The target was the [ribosomal protein bS18]-alanine N-acetyltransferase of Secundilactobacillus.

Target sequence: MAAELTFQLLTVEEKRQNQLPKQIYQIADAAYPAGSPWKVQAFRSELNRPDSQYLVARQGKQLVGFLAATQVLDQVDITNVAVLPNVQRQHVGTQLFQTWFATLEQGNQVFLEVRQSNQKAIGLYQSLGFARIGERKNYYRDPEEDAILMMKQV

Starting binder sequence: MDRREEVRELIREFFPEEDREELWRIFEEHEPKDRSEEFIRAIRSKGFSPEQIWLFRHMRRVLRGLPPAA

All structures and binding effects described here were inferred by computation, not observed in experiments.

The first variant carried E13->M in the binder's first helix and W54->F in its fourth, and performed about as well as the starting design in silico. Neither sequence could be placed reliably on the target, so no contacts could be compared. The starting sequence remained the working design.

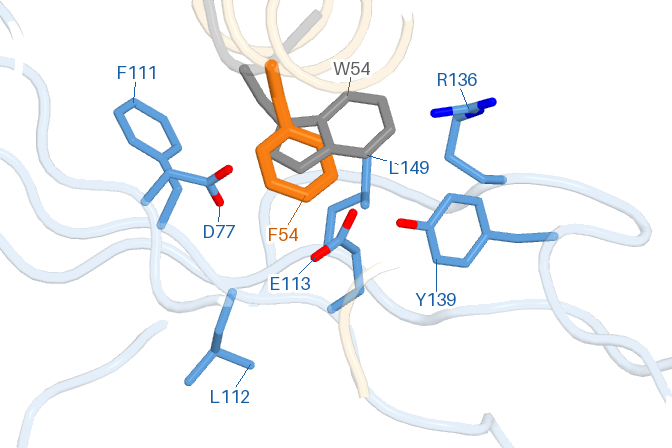
W54->F near target F111, E113 and Y139, with the old side chain gray, the new one orange and target residues blue. In every panel, a dashed line is a polar contact in that particular model; only those that persist from model to model count as bonds in the text.

The swaps I53->F, in the fourth helix, and A70->N, at the tip of the C-terminal tail, were predicted to be highly advantageous. The binder now had a defined position, with F53 resting against target Q75 and N70 making a backbone hydrogen bond to target Y140. The pair may have anchored helix and tail at separate points, though their shares could not be separated. Both entered the working design.

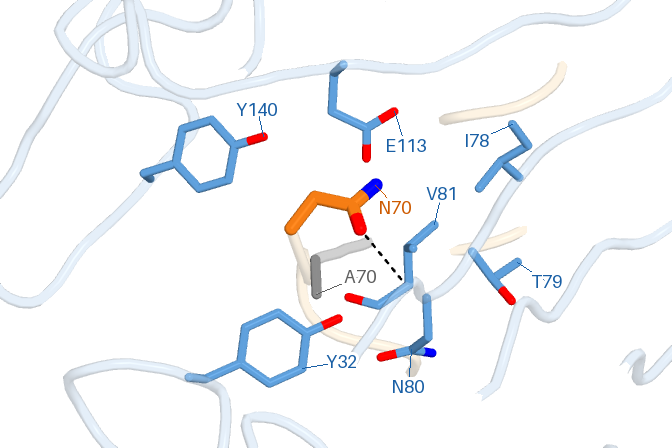
A70->N near target Y32, V81 and Y140.

With E37->N in the third helix, the binder was predicted to bind much more weakly. E37 had lain against target L73, whereas the variant had no reliable placement. The swap shortened the side chain and removed its charge, but one contact with a leucine did not explain so large an effect. E37 was kept.

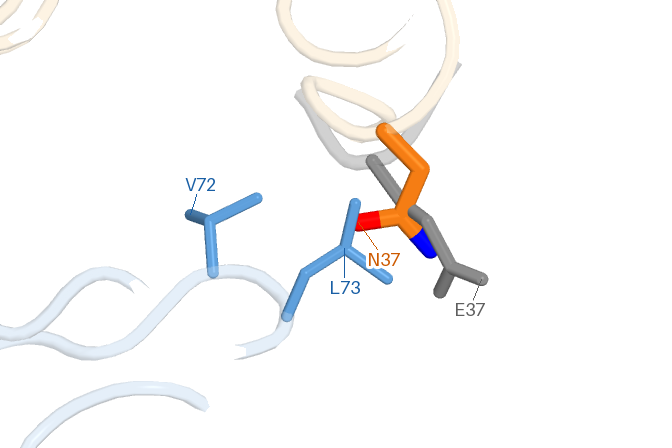
E37->N beside target V72 and L73.

A variant with L55->Y and R64->Q, both in the fourth helix, underperformed badly in silico. Binder L55 had only grazed target R136, while binder R64 had packed against target R49 despite their shared positive charge. Glutamine removed that like-charge pairing, yet the complex became uncertain. Either the bulkier tyrosine or the loss of arginine could have been responsible, and both swaps were dropped.

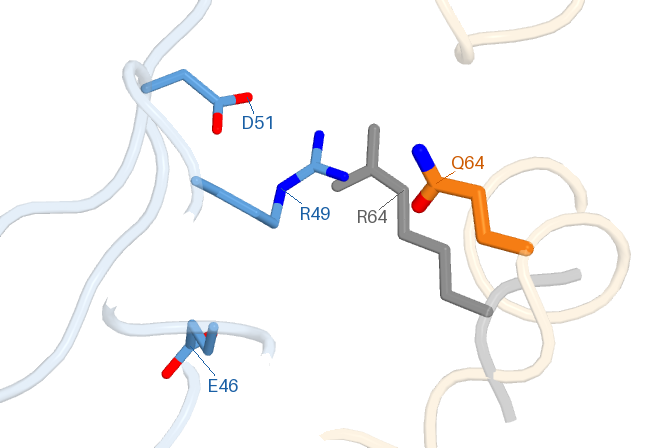
R64->Q near target E46, R49 and D51.

The single swap R57->H in the fourth helix was predicted to be helpful. Arginine had packed against target D77 and F111 and formed a salt bridge with D77. Histidine gave up the bridge but touched both residues, along with Q75 and V76. Nearby, binder P50, E51 and F53 gained packing against target I133, L149 and F111, respectively. The compact ring probably let the helix sit closer to the target's strands. H57 joined the working design.

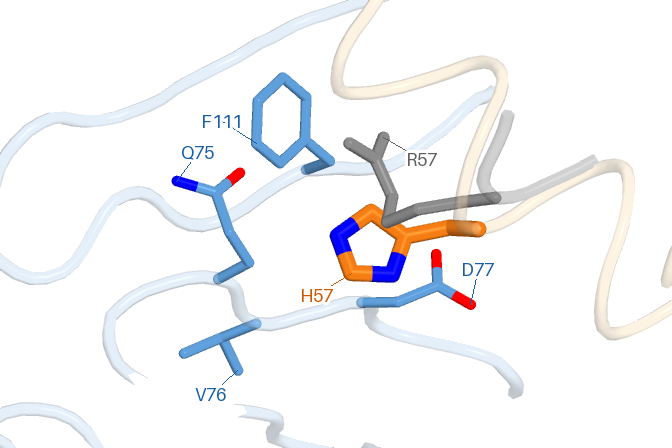
R57->H against target Q75, V76, D77 and F111.

Combining H57->Y with N70->W in the tail was predicted to be severely damaging. H57 had fitted against target Q75, V76, D77 and F111, and N70 had brushed target Y32 and R115, but the variant adopted no dependable binding position. Both replacements were larger, so crowding at either site was plausible. Neither was retained.

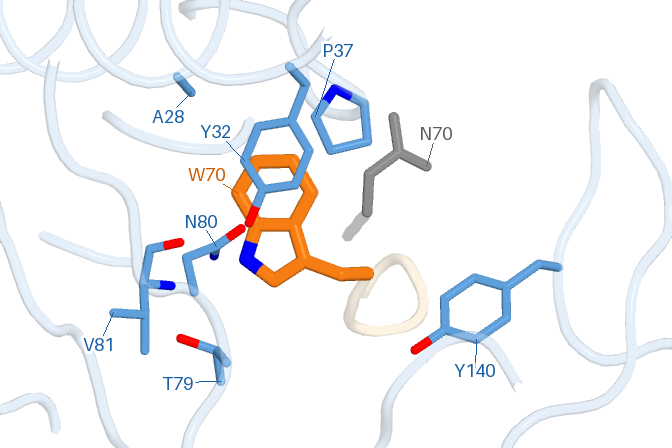
N70->W near target Y32, N80 and Y140.

The variant R64->L was predicted to bind more weakly. In the working design, R64 both packed against target R49 and formed a salt bridge with target E46, and leucine preserved only the packing. The tail also shifted, gaining contacts with target A42, W38 and T79 while losing others with E46, P37 and Y140. Pairing with E46 apparently outweighed the repulsion from R49, so R64 stayed.

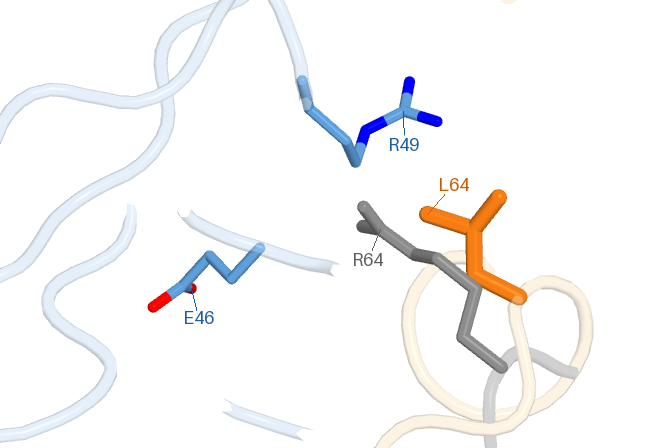
R64->L beside target E46 and R49.

Together, E37->L and the tail swap A69->I were predicted to be very harmful. L37 still touched target L73, and I69 extended alanine's contact with target Y32 to P37, W38 and N80. Binder E51 even gained a salt bridge with target R136, although H57 lost touch with target V76. These mostly added contacts did not account for the outcome. Removing the acid at binder position 37 was one suspect, as with asparagine, and a crowded tail was another. The pair was discarded.

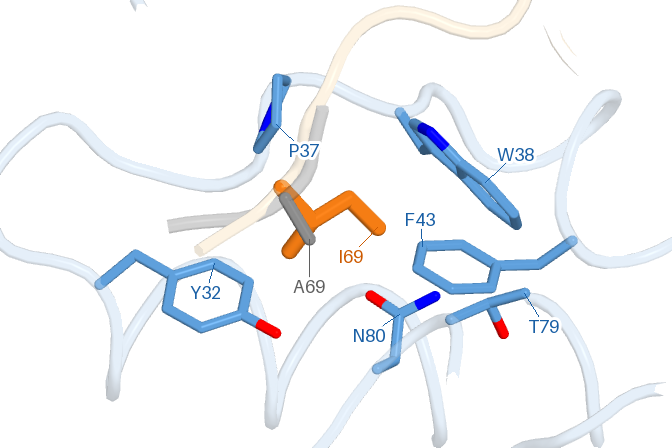
A69->I among target Y32, P37, W38 and N80.

The swaps I40->L in the third helix and R60->K in the fourth were predicted to be tolerated. Leucine kept isoleucine's packing against target V72 and Q75 but not L73. Lysine barely reached target V72, giving up both arginine's salt bridge with target D51 and its close approach to the positive target R49. The lost attraction and relieved repulsion may have canceled. The working design was unchanged.

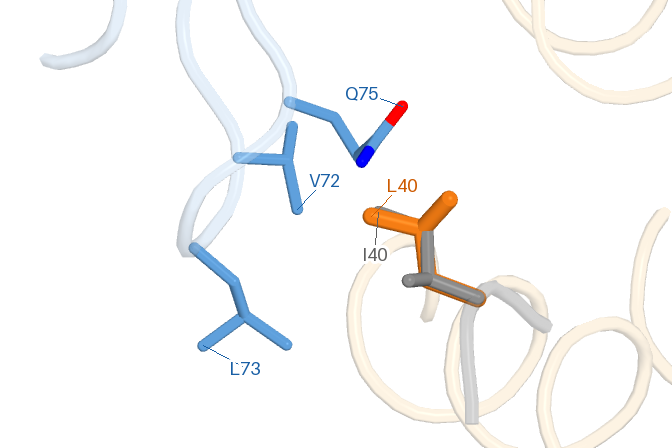
I40->L beside target V72, L73 and Q75.

A variant pairing E51->N with H57->R, both in the fourth helix, fell far short of the working design in silico. E51 had packed against target L149, whereas asparagine only skimmed that area. R57 hydrogen-bonded to target Q75 and touched D77 and F111 but missed V76, and binder I40, P50 and F53 each lost a packing contact. This agreed with the earlier preference for histidine, though N51 may have added to the cost. Both swaps were set aside.

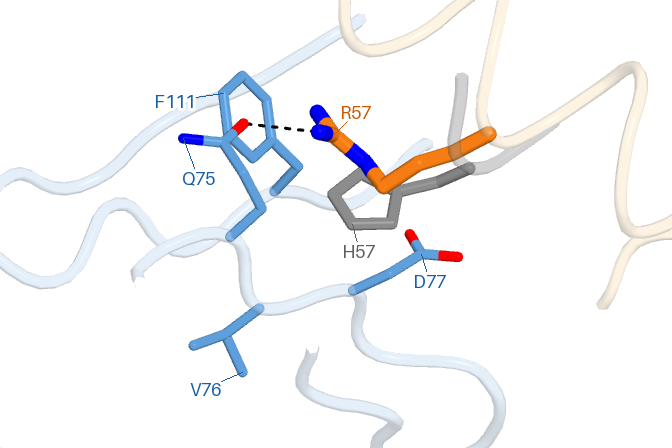
H57->R against target Q75, V76, D77 and F111.

On its own, E37->D was predicted to be harmless. Aspartate still lay against target L73, and binder F56 picked up a contact with target V72. Since aspartate is about the size of asparagine, which had fared so poorly, negative charge seemed to matter more than length, even though no charged partner was evident. With nothing gained overall, E37 remained.

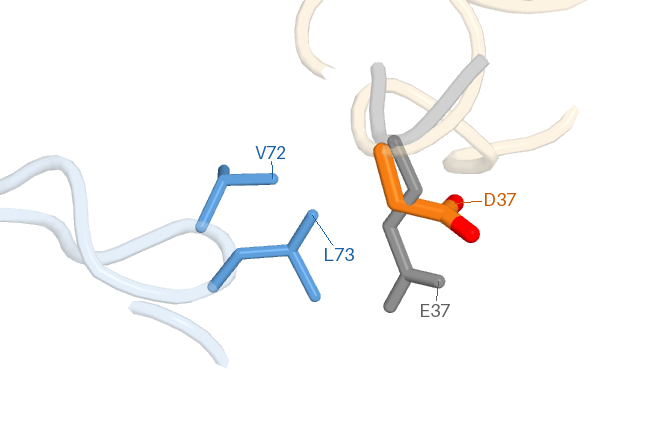
E37->D beside target V72 and L73.

The swap F53->V left predicted binding essentially unchanged. Valine touched target Q75 and F111 just as phenylalanine had, suggesting that an aromatic ring was not required in this background. Binder E37 gained a contact with target V72, while binder H57 and P67 lost theirs with target V76 and P37. The working design kept F53.

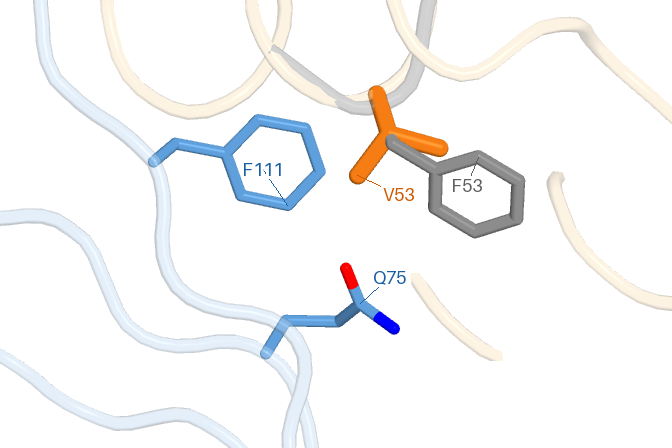
F53->V against target Q75 and F111.

When L10->N in the first helix accompanied E37->D, the variant underperformed in silico. Asparagine lost leucine's faint contact with target R136, D37 still touched target L73, and H57 slipped off target V76. Because E37->D alone had been neutral, L10->N was the likelier cause, perhaps because a polar residue with a low helix propensity unsettled the binder's fold. Neither swap was adopted.

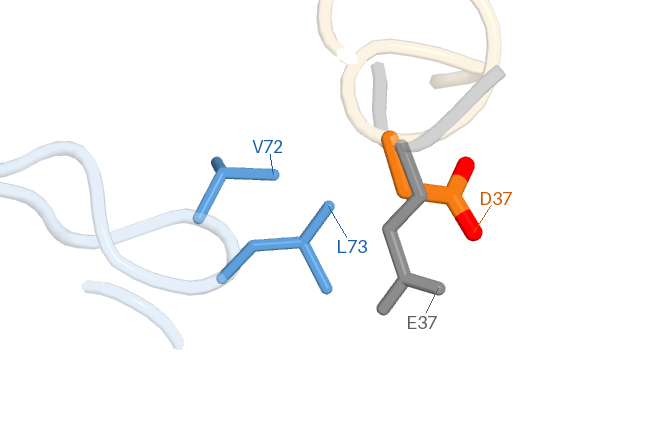
E37->D next to target V72 and L73.

The fourth-helix swaps L55->V and R61->K were predicted to be advantageous. Position 55 had no persistent target contact before or after. Lysine maintained arginine's salt bridges with target D77 and E113 but lost its hydrogen bond to target Y139, and binder E51 no longer packed against target L149. The contacts offered no explanation for the gain, though they suggested that either basic residue suited this acidic pair. Both swaps passed into the working design.

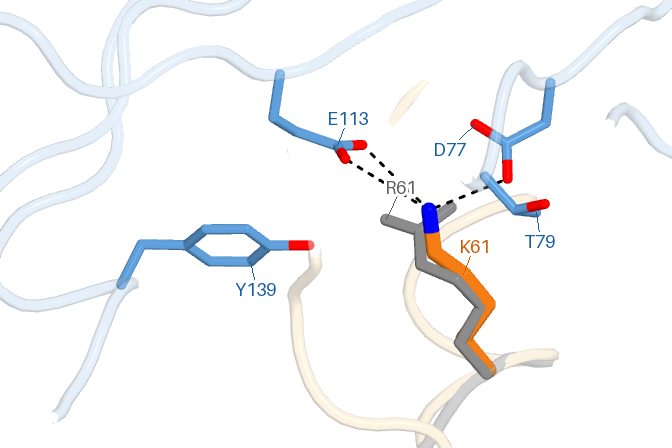
R61->K near target D77, E113 and Y139.

A variant with D34->G, in the loop before the third helix, and K61->R outperformed the working design in silico. Neither residue at position 34 touched the target consistently. R61 kept both salt bridges and recovered the hydrogen bond to target Y139, while N70 lost hydrogen bonds to target V81 and Y140. Glycine may have eased the loop's turn, or the restored bond may have helped, but neither effect was isolated. Both swaps were carried forward.

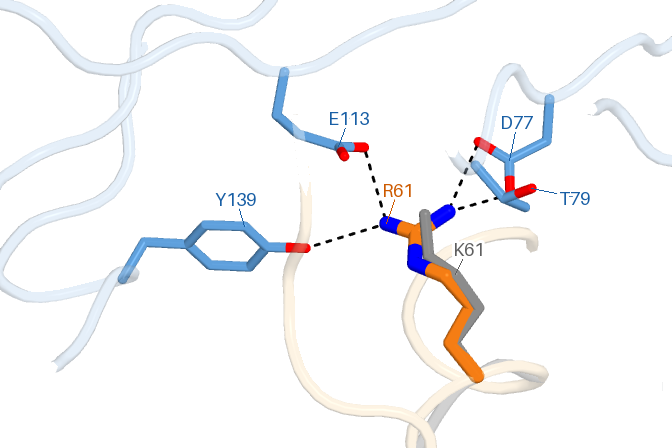
K61->R near target D77, E113 and Y139.

The combination of F14->Y in the first helix and R60->K was predicted to be tolerated. Tyrosine's hydroxyl allowed a hydrogen bond to target R136, where phenylalanine had packed. Lysine again gave up both the bridge to target D51 and the proximity to R49, only grazing target T70. Binder N70 regained its backbone hydrogen bond to target Y140. These exchanges brought no net benefit, and the working design stood.

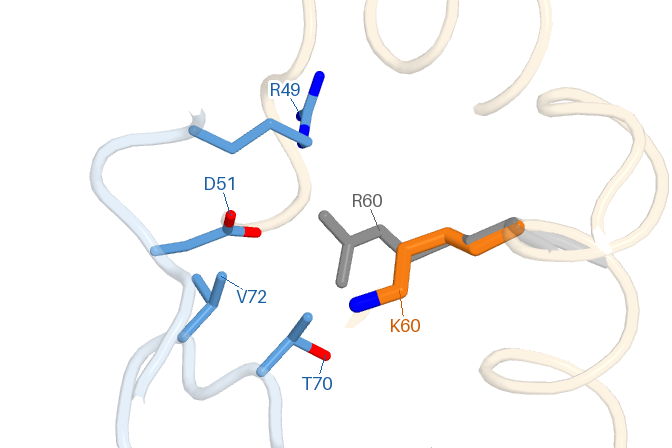
R60->K near target R49, D51 and T70.

The best design overall therefore carried D34->G, I53->F, L55->V, R57->H and A70->N. It was predicted to bind far more tightly than the starting design, with a confidently modelled interface.

Final binder sequence: MDRREEVRELIREFFPEEDREELWRIFEEHEPKGRSEEFIRAIRSKGFSPEQFWVFHHMRRVLRGLPPAN

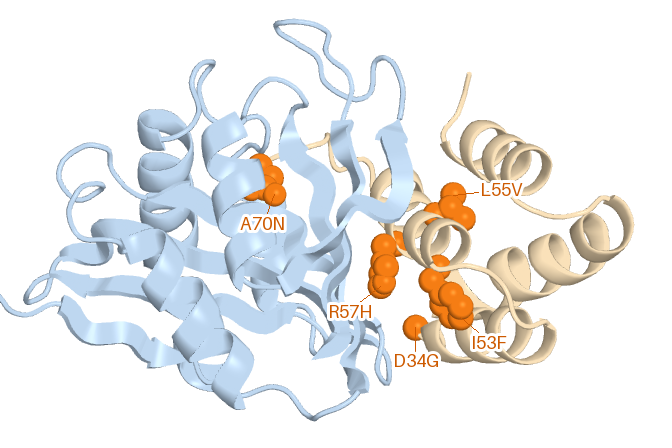
The whole final complex, with the target pale blue, the binder pale orange and side chains that differ from the start as orange spheres.

The predictions favored a binder whose fourth helix lay across the target's strands. Position 57 was best served by a compact histidine against target Q75, V76, D77 and F111, and position 53 accepted phenylalanine or valine against Q75 and F111. Binder W54 packed among target F111, E113, R136, Y139 and L149, although its role was never tested alone. Basic side chains suited position 61, between target D77 and E113, and position 64, where arginine reached target E46.

Around this core, the models favored an acid at binder position 37 and accepted isoleucine or leucine at 40, beside target V72 and Q75. Binder E13 and R44 formed salt bridges with target R136 and D74, and the tail, residues 66 to 70, ran along target Y32, P37, W38, Y139 and Y140. The predictions argued against neutralizing position 37, putting leucine at 64 or restoring arginine at 57, and less certainly against asparagine at 10. Bulkier residues at 55, 57, 69 and 70 also warranted caution, though each was tried only alongside another swap.